The binder, an antibody Fv, covers a patch of loops, strands and helices on the periplasmic divalent cation tolerance protein of Xanthobacteraceae. This surface mixes aromatic rings, prolines and alanines with several glutamates. All structures and binding effects described here come from computer models, and none is an experimental result.

Target sequence: MDLKLVYSTFPSVASAEAVARTVVAERLAACANILPTMISVYAWQGVMERADEVVLLLKTTATCAADLMARVKAEHPYEVPAIVLIPLAGADSDFAAWVGAQTRPGGLPRG

Starting design: VH: EVQLVESGGGLVKPGGSLRLSCAASGYTFNSYHIHWVRQAPGKGLEWIGYINSSADTTHYNEKFKTRFTISVDKAKNSAYLQMNSLRAEDTAVYYCTRGVFRKIYLYYWGQGTLVTVSS VL: DIQMTQSPSSLSASVGDRVTITCRASEDKEYKLAWYQQKPGKVPKLLIYDTSKLQTGVPSRFSGTGSGTDYTLTISSLQPEDVATYFCQQHYGTLYTFGQGTKLEIK

Predicted complex (target, then binder):
């Protein structure tokens, strides 16, 4: 089982959780981790910005990753969000099997 | 030089339909969301919804979801607000707005188009 | 549904006065509030984003604070060009909500 992480950043826990619930319910990701505090530093309109943001990490399979990233973008509150795929060198085999059991290539609504 | 220009407003009778247009220029249209916001005369602002132009996904204020539909024509760099089953309380100036990169705020505003719903 | 209630609904003050406008959310969430200024006959303009950050080109007499349910816009020394209606706006999940507005006039 070839696992991937999808990393994305959000303006709030609420927005990250809304996307997390959607993609887990649709079986595009097995689970989500929400890191409720992260400091972003970037330039915007000529000023160095410091913003409090939220990190979303999604655990999925290689076969679901593209559809997962597309779904995250479709529901993302940012227009050009950070959505990146992180390849993994390995994973615990029992965890990888669980991730595979929780996901479905192409994803489907649970309802 | 981002510009948003609304059109298609006018007088319509209760129960009628109207389609508003938002012509966008000065930026890469498919990279940004387009929001619709309305303002009844002498009243406050009311958010209607937005469309993610790249994914064609929409998000609505639940108040409007059954009567209003947001869409885009990417070839024309335009967004639309289809309004059905109009009521007197839908009388307002309708704005299209756009956010900015990695922000959730409504930064660019068109000049608005007036819709009047009256017998 | 989340409602944003602004206070006061209207206000009249003198040039040089400190003006405070509040915005109260119906639910205790961590919002990222924006404040918009709409001068008579004009479209809304962003003043404050992320609760307390000043938009480029906005005079430093404007400031924002708040957390939880209570948020405040302050004008430290009112100027004649500040005659406008002011709106707060929250974002939660995929939803946007405006306050009903506060109309500010000069005595």
């Amino acid at each position: 089982m070839d696992l991937k992480l999808v990393y994305s950043t959000f303006p709030s826990v609420a927005s990250a959780e809304a996307v997390a619930r959607t993609v887990v319910a649709e079986r595009l990701a097995a689970c989500a981790n929400i890191l409720p505090t992260m400091i972003s530093v970037y330039a915007w309109q000529g000023v160095m910005e410091r913003a409090d943001e939220v990190v979303l990490l999604l655990k999925t399979t290689a076969t679901c990753a593209a559809d997962l990233m597309a779904r995250v973008k479709a529901e993302h509150p940012y227009e050009v969000p950070a959505i990146v795929l992180i390849p993994l060198a390995g994973a615990d085999s029992d965890f990888a099997a669980w991730v595979g059991a929780q996901t479905r290539p192409g994803g489907l609504p649970r309802g | 030089e981002v510009q948003l220009v609304e059109s298609g407003g006018g007088l319509v009778k209760p129960g009628g339909s109207l389609r508003l247009s938002c012509a966008a220029s000065g930026y890469t249209f498919n990279s940004y969301h387009i929001h619709w916001v309305r303002q009844a005369p002498g009243k406050g602002l009311e958010w209607i919804g937005y469309i993610n132009s790249s994914a064609d996904t929409t998000h609505y204020n639940e108040k409007f979801k059954t009567r209003f539909t947001i869409s885009v024509d990417k070839a024309k760099n335009s967004a639309y607000l289809q309004m059905n089953s109009l009521r007197a309380e839908d009388t307002a100036v309708y704005y299209c707005t756009r956010g900015v990169f990695r922000k959730i705020y409504l930064y660019y505003w068109g000049q608005g188009t007036l819709v009047t719903v009256s017998s | 549904d989340i409602q944003m209630t602004q206070s006061p609904s209207s206000l009249s003050a003198s040039v040089g006065d400190r003006v405070t406008i509040t915005c109260r959310a119906s639910e205790d969430k961590e919002y990222k509030l924006a404040w918009y200024q709409q001068k008579p006959g004009k479209v809304p303009k962003l003043l404050i984003y992320d609760t307390s950050k000043l938009q480029t080109g906005v005079p430093s007499r404007f400031s924002g604070t708040g957390s939880g349910t209570d948020y405040t816009l302050t004008i430290s020394s009112l100027q004649p060009e500040d005659v406008a209606t002011y709106f707060c706006q929250q974002h939660y999940g995929t939803l946007y909500t405006f306050g009903q507005g506060t109309k500010l006039e000069i005595k």

Binder residues are marked HC (heavy chain) or LC (light chain) and numbered sequentially along each chain, without an antibody numbering scheme. Unmarked residues belong to the target. Each variant is built on, and compared with, the baseline: the best design up to that point.

## HC Phe101His

In CDR-H3, HC Phe101 rests against the target's Val80. With histidine in its place, the variant is predicted to bind more tightly and becomes the baseline. The new ring keeps that contact, while HC Tyr32 gains packing on Val80, HC His33 meets Pro77 and the HC Val100 backbone hydrogen-bonds to Glu79. LC His91 loses its packing on Pro77. A smaller, more polar ring may let neighbouring residues settle closer to this target loop.

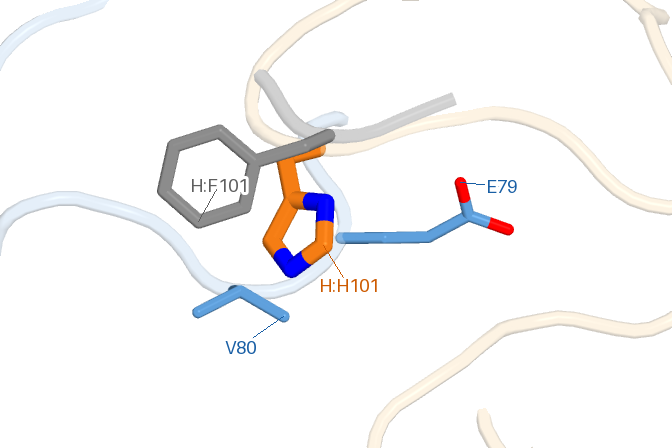
HC Phe101His beside Glu79 and Val80, with the old side chain gray, the new one orange and target residues blue. Dashes in these pictures mark polar contacts in a single prediction; the text follows the consensus of the predictions, so the two can differ.

## HC Tyr32Arg and HC Ile104Val

HC Tyr32 in CDR-H1 lies against Glu79 and Val80, and HC Ile104 in CDR-H3 against Pro11 and Tyr78. Substituting both leaves predicted binding about the same, so the baseline stays. Valine keeps both of isoleucine's partners, but arginine only grazes Glu79. HC Arg98 gains a salt bridge to that glutamate as backbone hydrogen bonds are reshuffled, apparently an even trade.

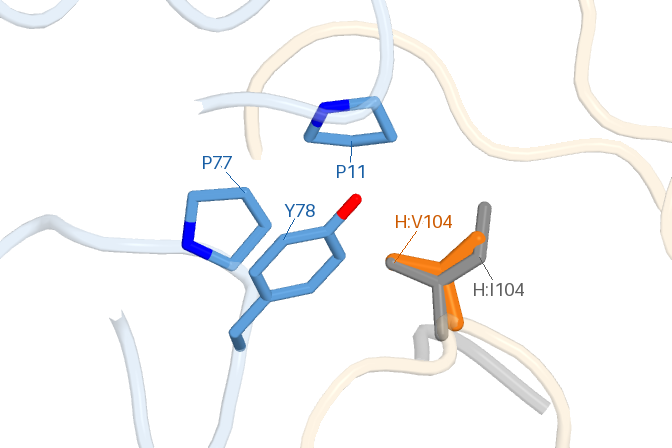
HC Ile104Val with target Pro11, Pro77 and Tyr78.

## HC Ser31Pro and LC Gly93Ser

HC Ser31 in CDR-H1 brushes Glu79 and Val80, while LC Gly93 in CDR-L3 skims Ala14, Ser15 and Pro77. The model predicts no real change in binding, and neither substitution is kept. The new serine packs on Ala14 and the proline stays peripheral. Gains and losses around Glu79 and Val80 seem to cancel.

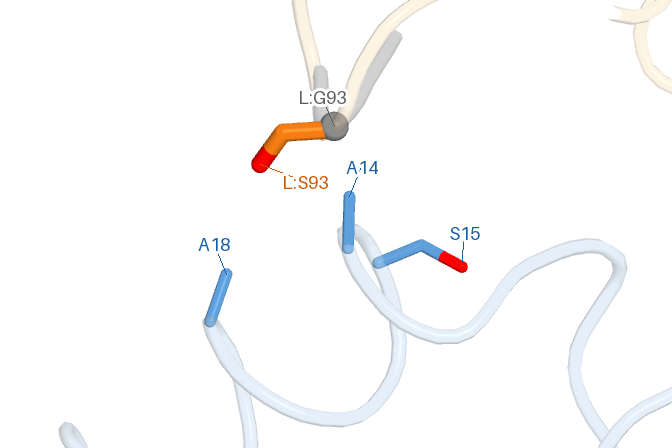
LC Gly93Ser with target Ala14, Ser15 and Ala18.

## HC Tyr32Arg

Here the only substitution is at HC Tyr32, whose ring covers Glu79 and Val80. Predicted binding holds level, and tyrosine stays. Arginine forms a salt bridge with Glu79, as does HC Arg98, but it gives up Val80, and the CDR-H3 backbone bonds rearrange. Charge pairing probably just replaces what the ring supplies.

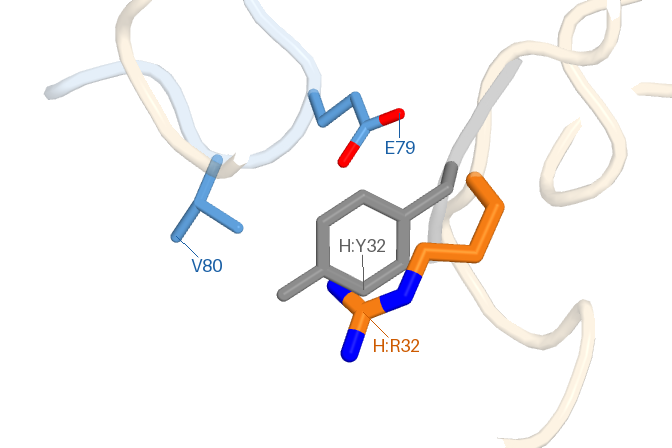
HC Tyr32Arg with target Glu79 and Val80.

## HC Ser31Asp and HC Asn52Leu

HC Ser31 has only glancing contact with Glu79 and Val80, whereas HC Asn52 in CDR-H2 hydrogen-bonds to the backbone of Lys73 and Ala74. The pair is predicted to weaken binding and is dropped. Leucine packs on the same residues but cannot hydrogen-bond through its side chain, and HC Thr57 also loses its bond to Ala74. Those losses could explain the result, as could placing aspartate near the negative Glu79.

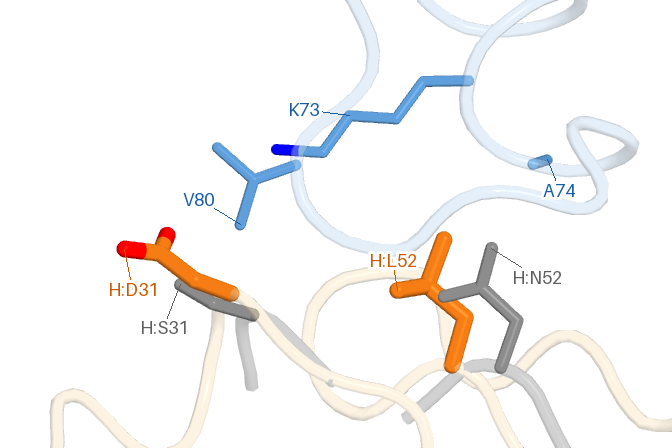
HC Asn52Leu and HC Ser31Asp with target Lys73, Ala74 and Val80.

## HC Arg102Gly and LC Gly93Val

HC Arg102 in CDR-H3 makes a backbone-to-backbone hydrogen bond with Glu79, and LC Gly93 sits lightly by Ala14, Ser15 and Pro77. This variant is predicted to bind more tightly, and both substitutions enter the baseline. Glycine preserves the backbone bond, and valine packs on Ala14. New hydrogen bonds run from HC His101 to the Val80 backbone and from LC Lys32 to the Pro11 backbone. Glycine may ease the loop's fit while valine adds nonpolar contact, though their shares cannot be separated.

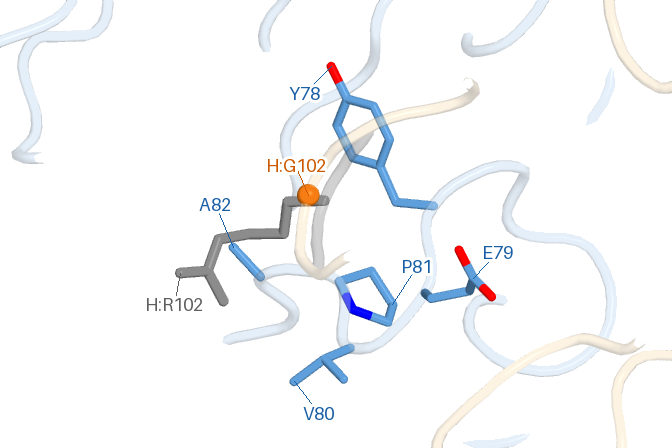
HC Arg102Gly with the target stretch from Tyr78 to Ala82.

## HC His33Phe and LC His91Asp

HC His33 in CDR-H1 packs on Glu79 and bonds to it through its backbone, while LC His91 in CDR-L3 is only just in reach of Pro11 and Pro77. Binding is predicted to be much as before, so both histidines remain. Phenylalanine keeps the backbone bond and spreads over Pro77, Tyr78 and Glu79, whereas aspartate finds no lasting partner. Losses elsewhere, including HC Ile104's packing on Pro77, may offset the broader contact.

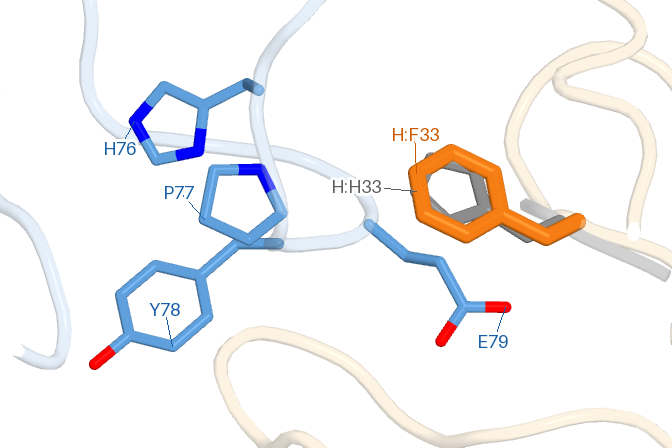
HC His33Phe with target His76, Pro77, Tyr78 and Glu79.

## HC Lys103Asn and HC Ile104Arg

HC Lys103 in CDR-H3 hydrogen-bonds to Tyr42, lies along Trp44 and forms a salt bridge with Glu49. Its neighbour HC Ile104 sits on Pro77 and Tyr78. The substitutions are predicted to weaken binding sharply and are discarded. The model cannot place this variant reliably, so its contacts are unknown. Plausibly, asparagine lacks lysine's reach and charge, or arginine suits the nonpolar patch poorly, or both.

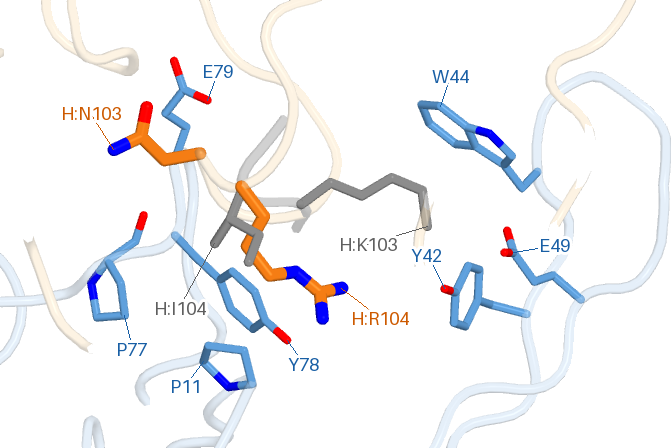
HC Lys103Asn and HC Ile104Arg laid onto the baseline's pose, with target residues including Tyr42, Trp44, Glu49, Pro77 and Tyr78.

## HC Gly102Asp

HC Gly102 meets the target through its backbone bond with Glu79. With aspartate here, the variant is predicted to bind more weakly, and glycine stays. Aspartate packs on Tyr78, but the backbone bond disappears, along with the one from HC Val100 to Glu79. Since arginine could keep the bond at this position, negative charge beside Glu79 is a likelier cause than size alone.

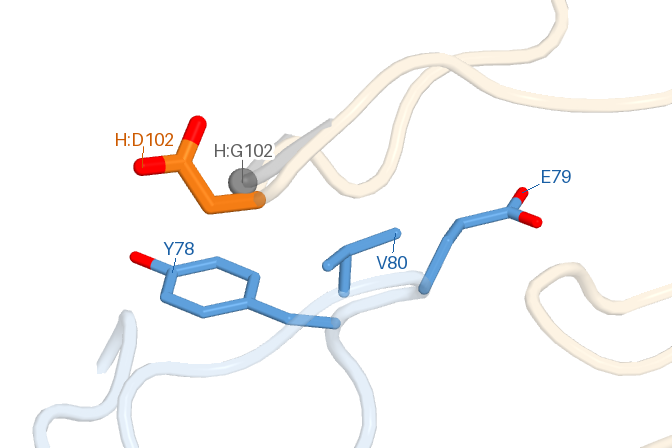
HC Gly102Asp with target Tyr78, Glu79 and Val80.

## HC His33Tyr and HC Lys103His

HC His33 contacts Glu79, and HC Lys103 engages Tyr42, Trp44 and Glu49. Replacing both gives a variant predicted to bind far more weakly, which is set aside. Tyrosine keeps the Glu79 contacts and adds hydrogen bonds to the His76 and Tyr78 backbone. The new histidine retains only the packing on Trp44. Losing lysine's salt bridge and hydrogen bond is the more likely cause, although tyrosine is not tested alone.

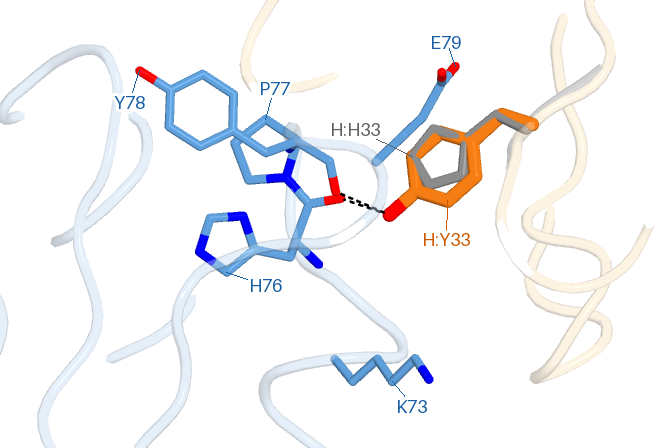
HC His33Tyr with target Lys73 and His76 through Glu79.

## HC Tyr105Phe and LC Lys32Ile

HC Tyr105 in CDR-H3 has no consistent target contact. LC Lys32 in CDR-L1 packs on Pro11 and hydrogen-bonds to the backbone of Pro11 and Asp52. Together the substitutions are predicted to strengthen binding, and both are carried forward. Phenylalanine now packs on Trp44, while isoleucine stays on Pro11 without the hydrogen bonds. Nonpolar side chains probably suit these ring surfaces, but either substitution could account for the gain.

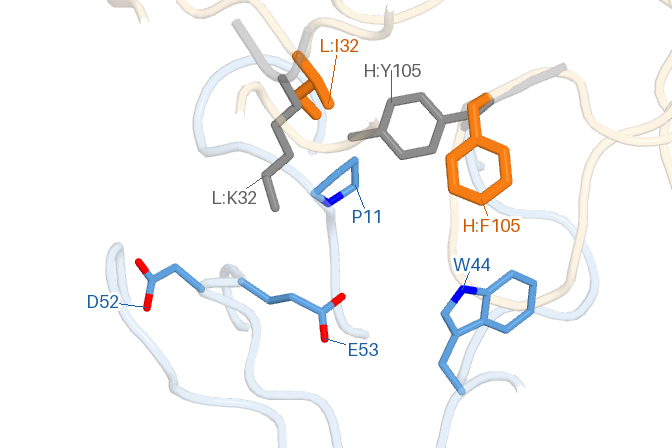
LC Lys32Ile and HC Tyr105Phe with target Pro11, Trp44, Asp52 and Glu53.

## HC Ser31Asn

In the current baseline, HC Ser31 makes a backbone-to-backbone hydrogen bond with Val80. Asparagine has no appreciable effect on predicted binding and is not adopted. It packs on Val80 instead of bonding to it, apparently a swap of similar value.

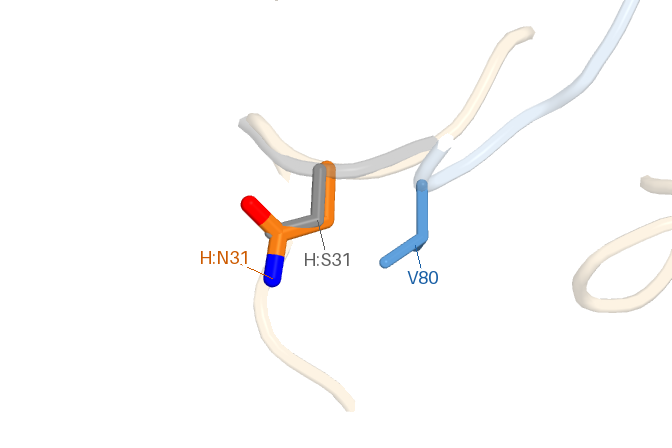
HC Ser31Asn with target Val80.

## LC Glu30Asp and LC Thr94Asn

LC Glu30 in CDR-L1 packs on Ser12 and hydrogen-bonds to the backbone of Val13 and Ala14. LC Thr94 in CDR-L3 has no regular partner. Predicted binding is essentially unchanged, and the baseline stands. The shorter aspartate loses steady contact, while asparagine just brushes Glu75, His76 and Pro77. The contacts do not explain why the lost bonds cost so little.

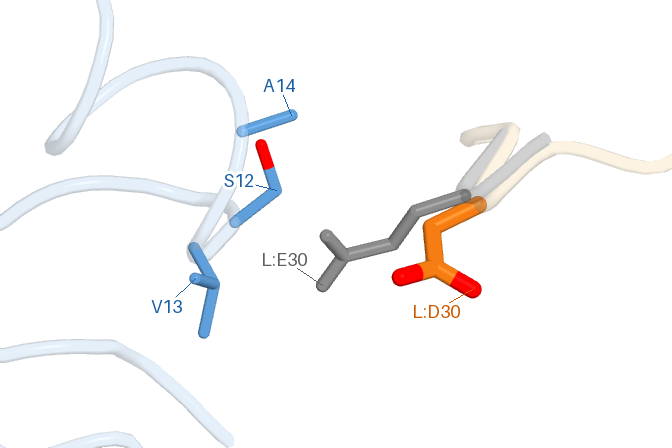
LC Glu30Asp with target Ser12, Val13 and Ala14.

## HC Ser31Asn and LC Thr94Asn

These substitutions pair HC Ser31, backbone-bonded to Val80, with LC Thr94, which lacks a stable contact. The variant is predicted to bind about as tightly as the baseline and is not retained. HC Asn31 only skims Glu79 and Val80, and LC Asn94 skims Glu75 through Pro77, suggesting that both sit at a tolerant rim.

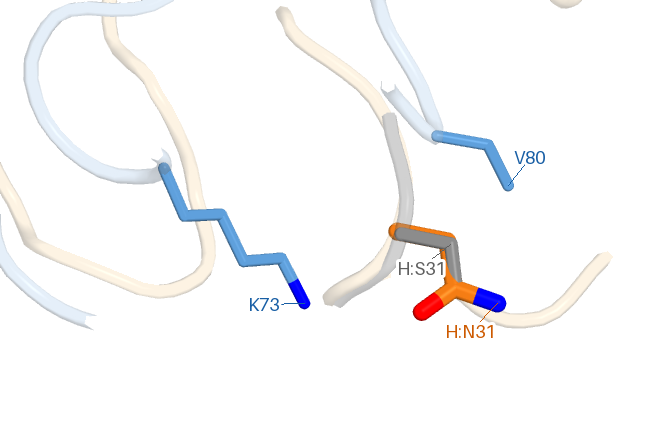
HC Ser31Asn with target Lys73 and Val80.

## HC Tyr32Arg and LC Thr94Asn

HC Tyr32 still covers Glu79 and Val80, and LC Thr94 makes no persistent contact. Changing both makes little difference to predicted binding, so neither is kept. Arginine again trades Val80 packing for a salt bridge to Glu79, and asparagine's light touch on Glu75 through Pro77 seems to add little.

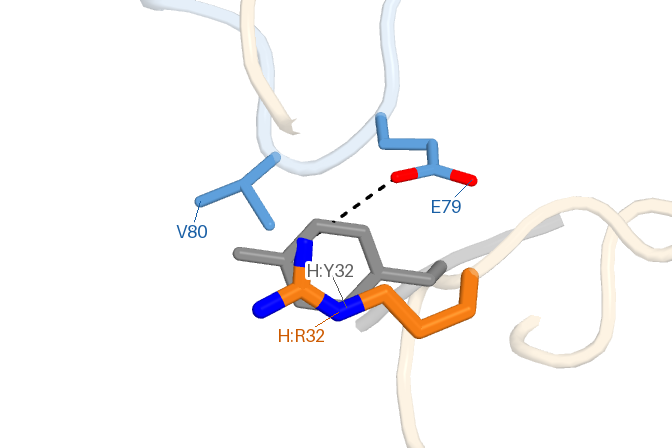
HC Tyr32Arg with target Glu79 and Val80.

## HC Gly102Arg and HC Lys103Val

HC Gly102 bonds to the Glu79 backbone, next to HC Lys103 with its contacts to Tyr42, Trp44 and Glu49. This combination is predicted to weaken binding and is not taken up. Arginine packs on Tyr42 without the backbone bond, and valine touches only Trp44. HC His101 loses its bond to Val80 and HC Ile104 its packing on Pro77. Removing lysine's polar contacts probably hurts, and the restored arginine may also shift the loop.

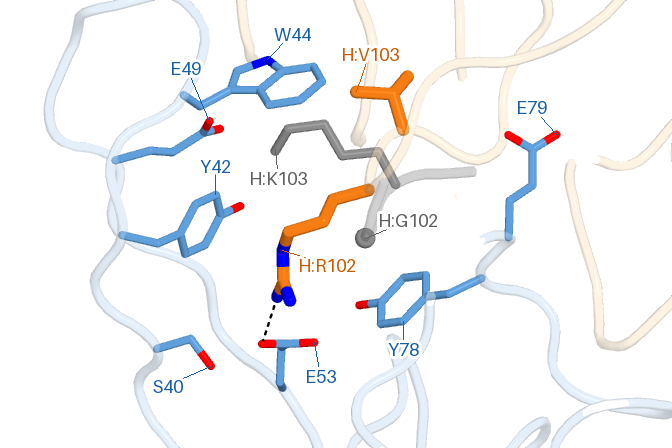
HC Lys103Val and HC Gly102Arg with target residues including Tyr42, Trp44, Glu49 and Glu79.

## What the predictions favor

The best design carries HC Phe101His, HC Arg102Gly, HC Tyr105Phe, LC Lys32Ile and LC Gly93Val. It is predicted to bind far more tightly than the starting design, with a confidently modelled interface.

Final design: VH: EVQLVESGGGLVKPGGSLRLSCAASGYTFNSYHIHWVRQAPGKGLEWIGYINSSADTTHYNEKFKTRFTISVDKAKNSAYLQMNSLRAEDTAVYYCTRGVHGKIFLYYWGQGTLVTVSS VL: DIQMTQSPSSLSASVGDRVTITCRASEDKEYILAWYQQKPGKVPKLLIYDTSKLQTGVPSRFSGTGSGTDYTLTISSLQPEDVATYFCQQHYVTLYTFGQGTKLEIK

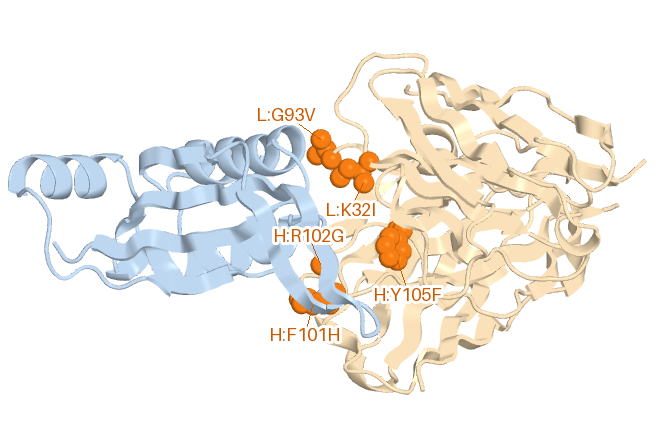
The whole final complex, with the target pale blue, the binder pale orange and side chains that differ from the start as orange spheres.

The predictions favor a binder whose CDR-H3 runs closely along Glu79 and Val80, using backbone hydrogen bonds, with histidine at HC 101 and glycine at HC 102. They also favor a long, positive side chain at HC 103, where lysine engages Tyr42, Trp44 and Glu49 at once. Every variant lacking it is predicted to bind more weakly, though each carries another substitution too.

Around this core, the preferred design matches nonpolar side chains to nonpolar surfaces: HC Phe105 on Trp44, HC Ile104 on Pro77 and Tyr78, LC Ile32 on Pro11 and LC Val93 on Ala14. It keeps polar HC Asn52 against the backbone of Lys73 and Ala74. HC 32 accepts tyrosine or arginine, and HC 31, LC 30 and LC 94 tolerate modest polar changes without predicted gain.

The models argue against aspartate at HC 102 and against short or uncharged replacements at HC 103. Less certainly, since each comes from a paired variant, they disfavor arginine at HC 104, leucine at HC 52 and aspartate at HC 31.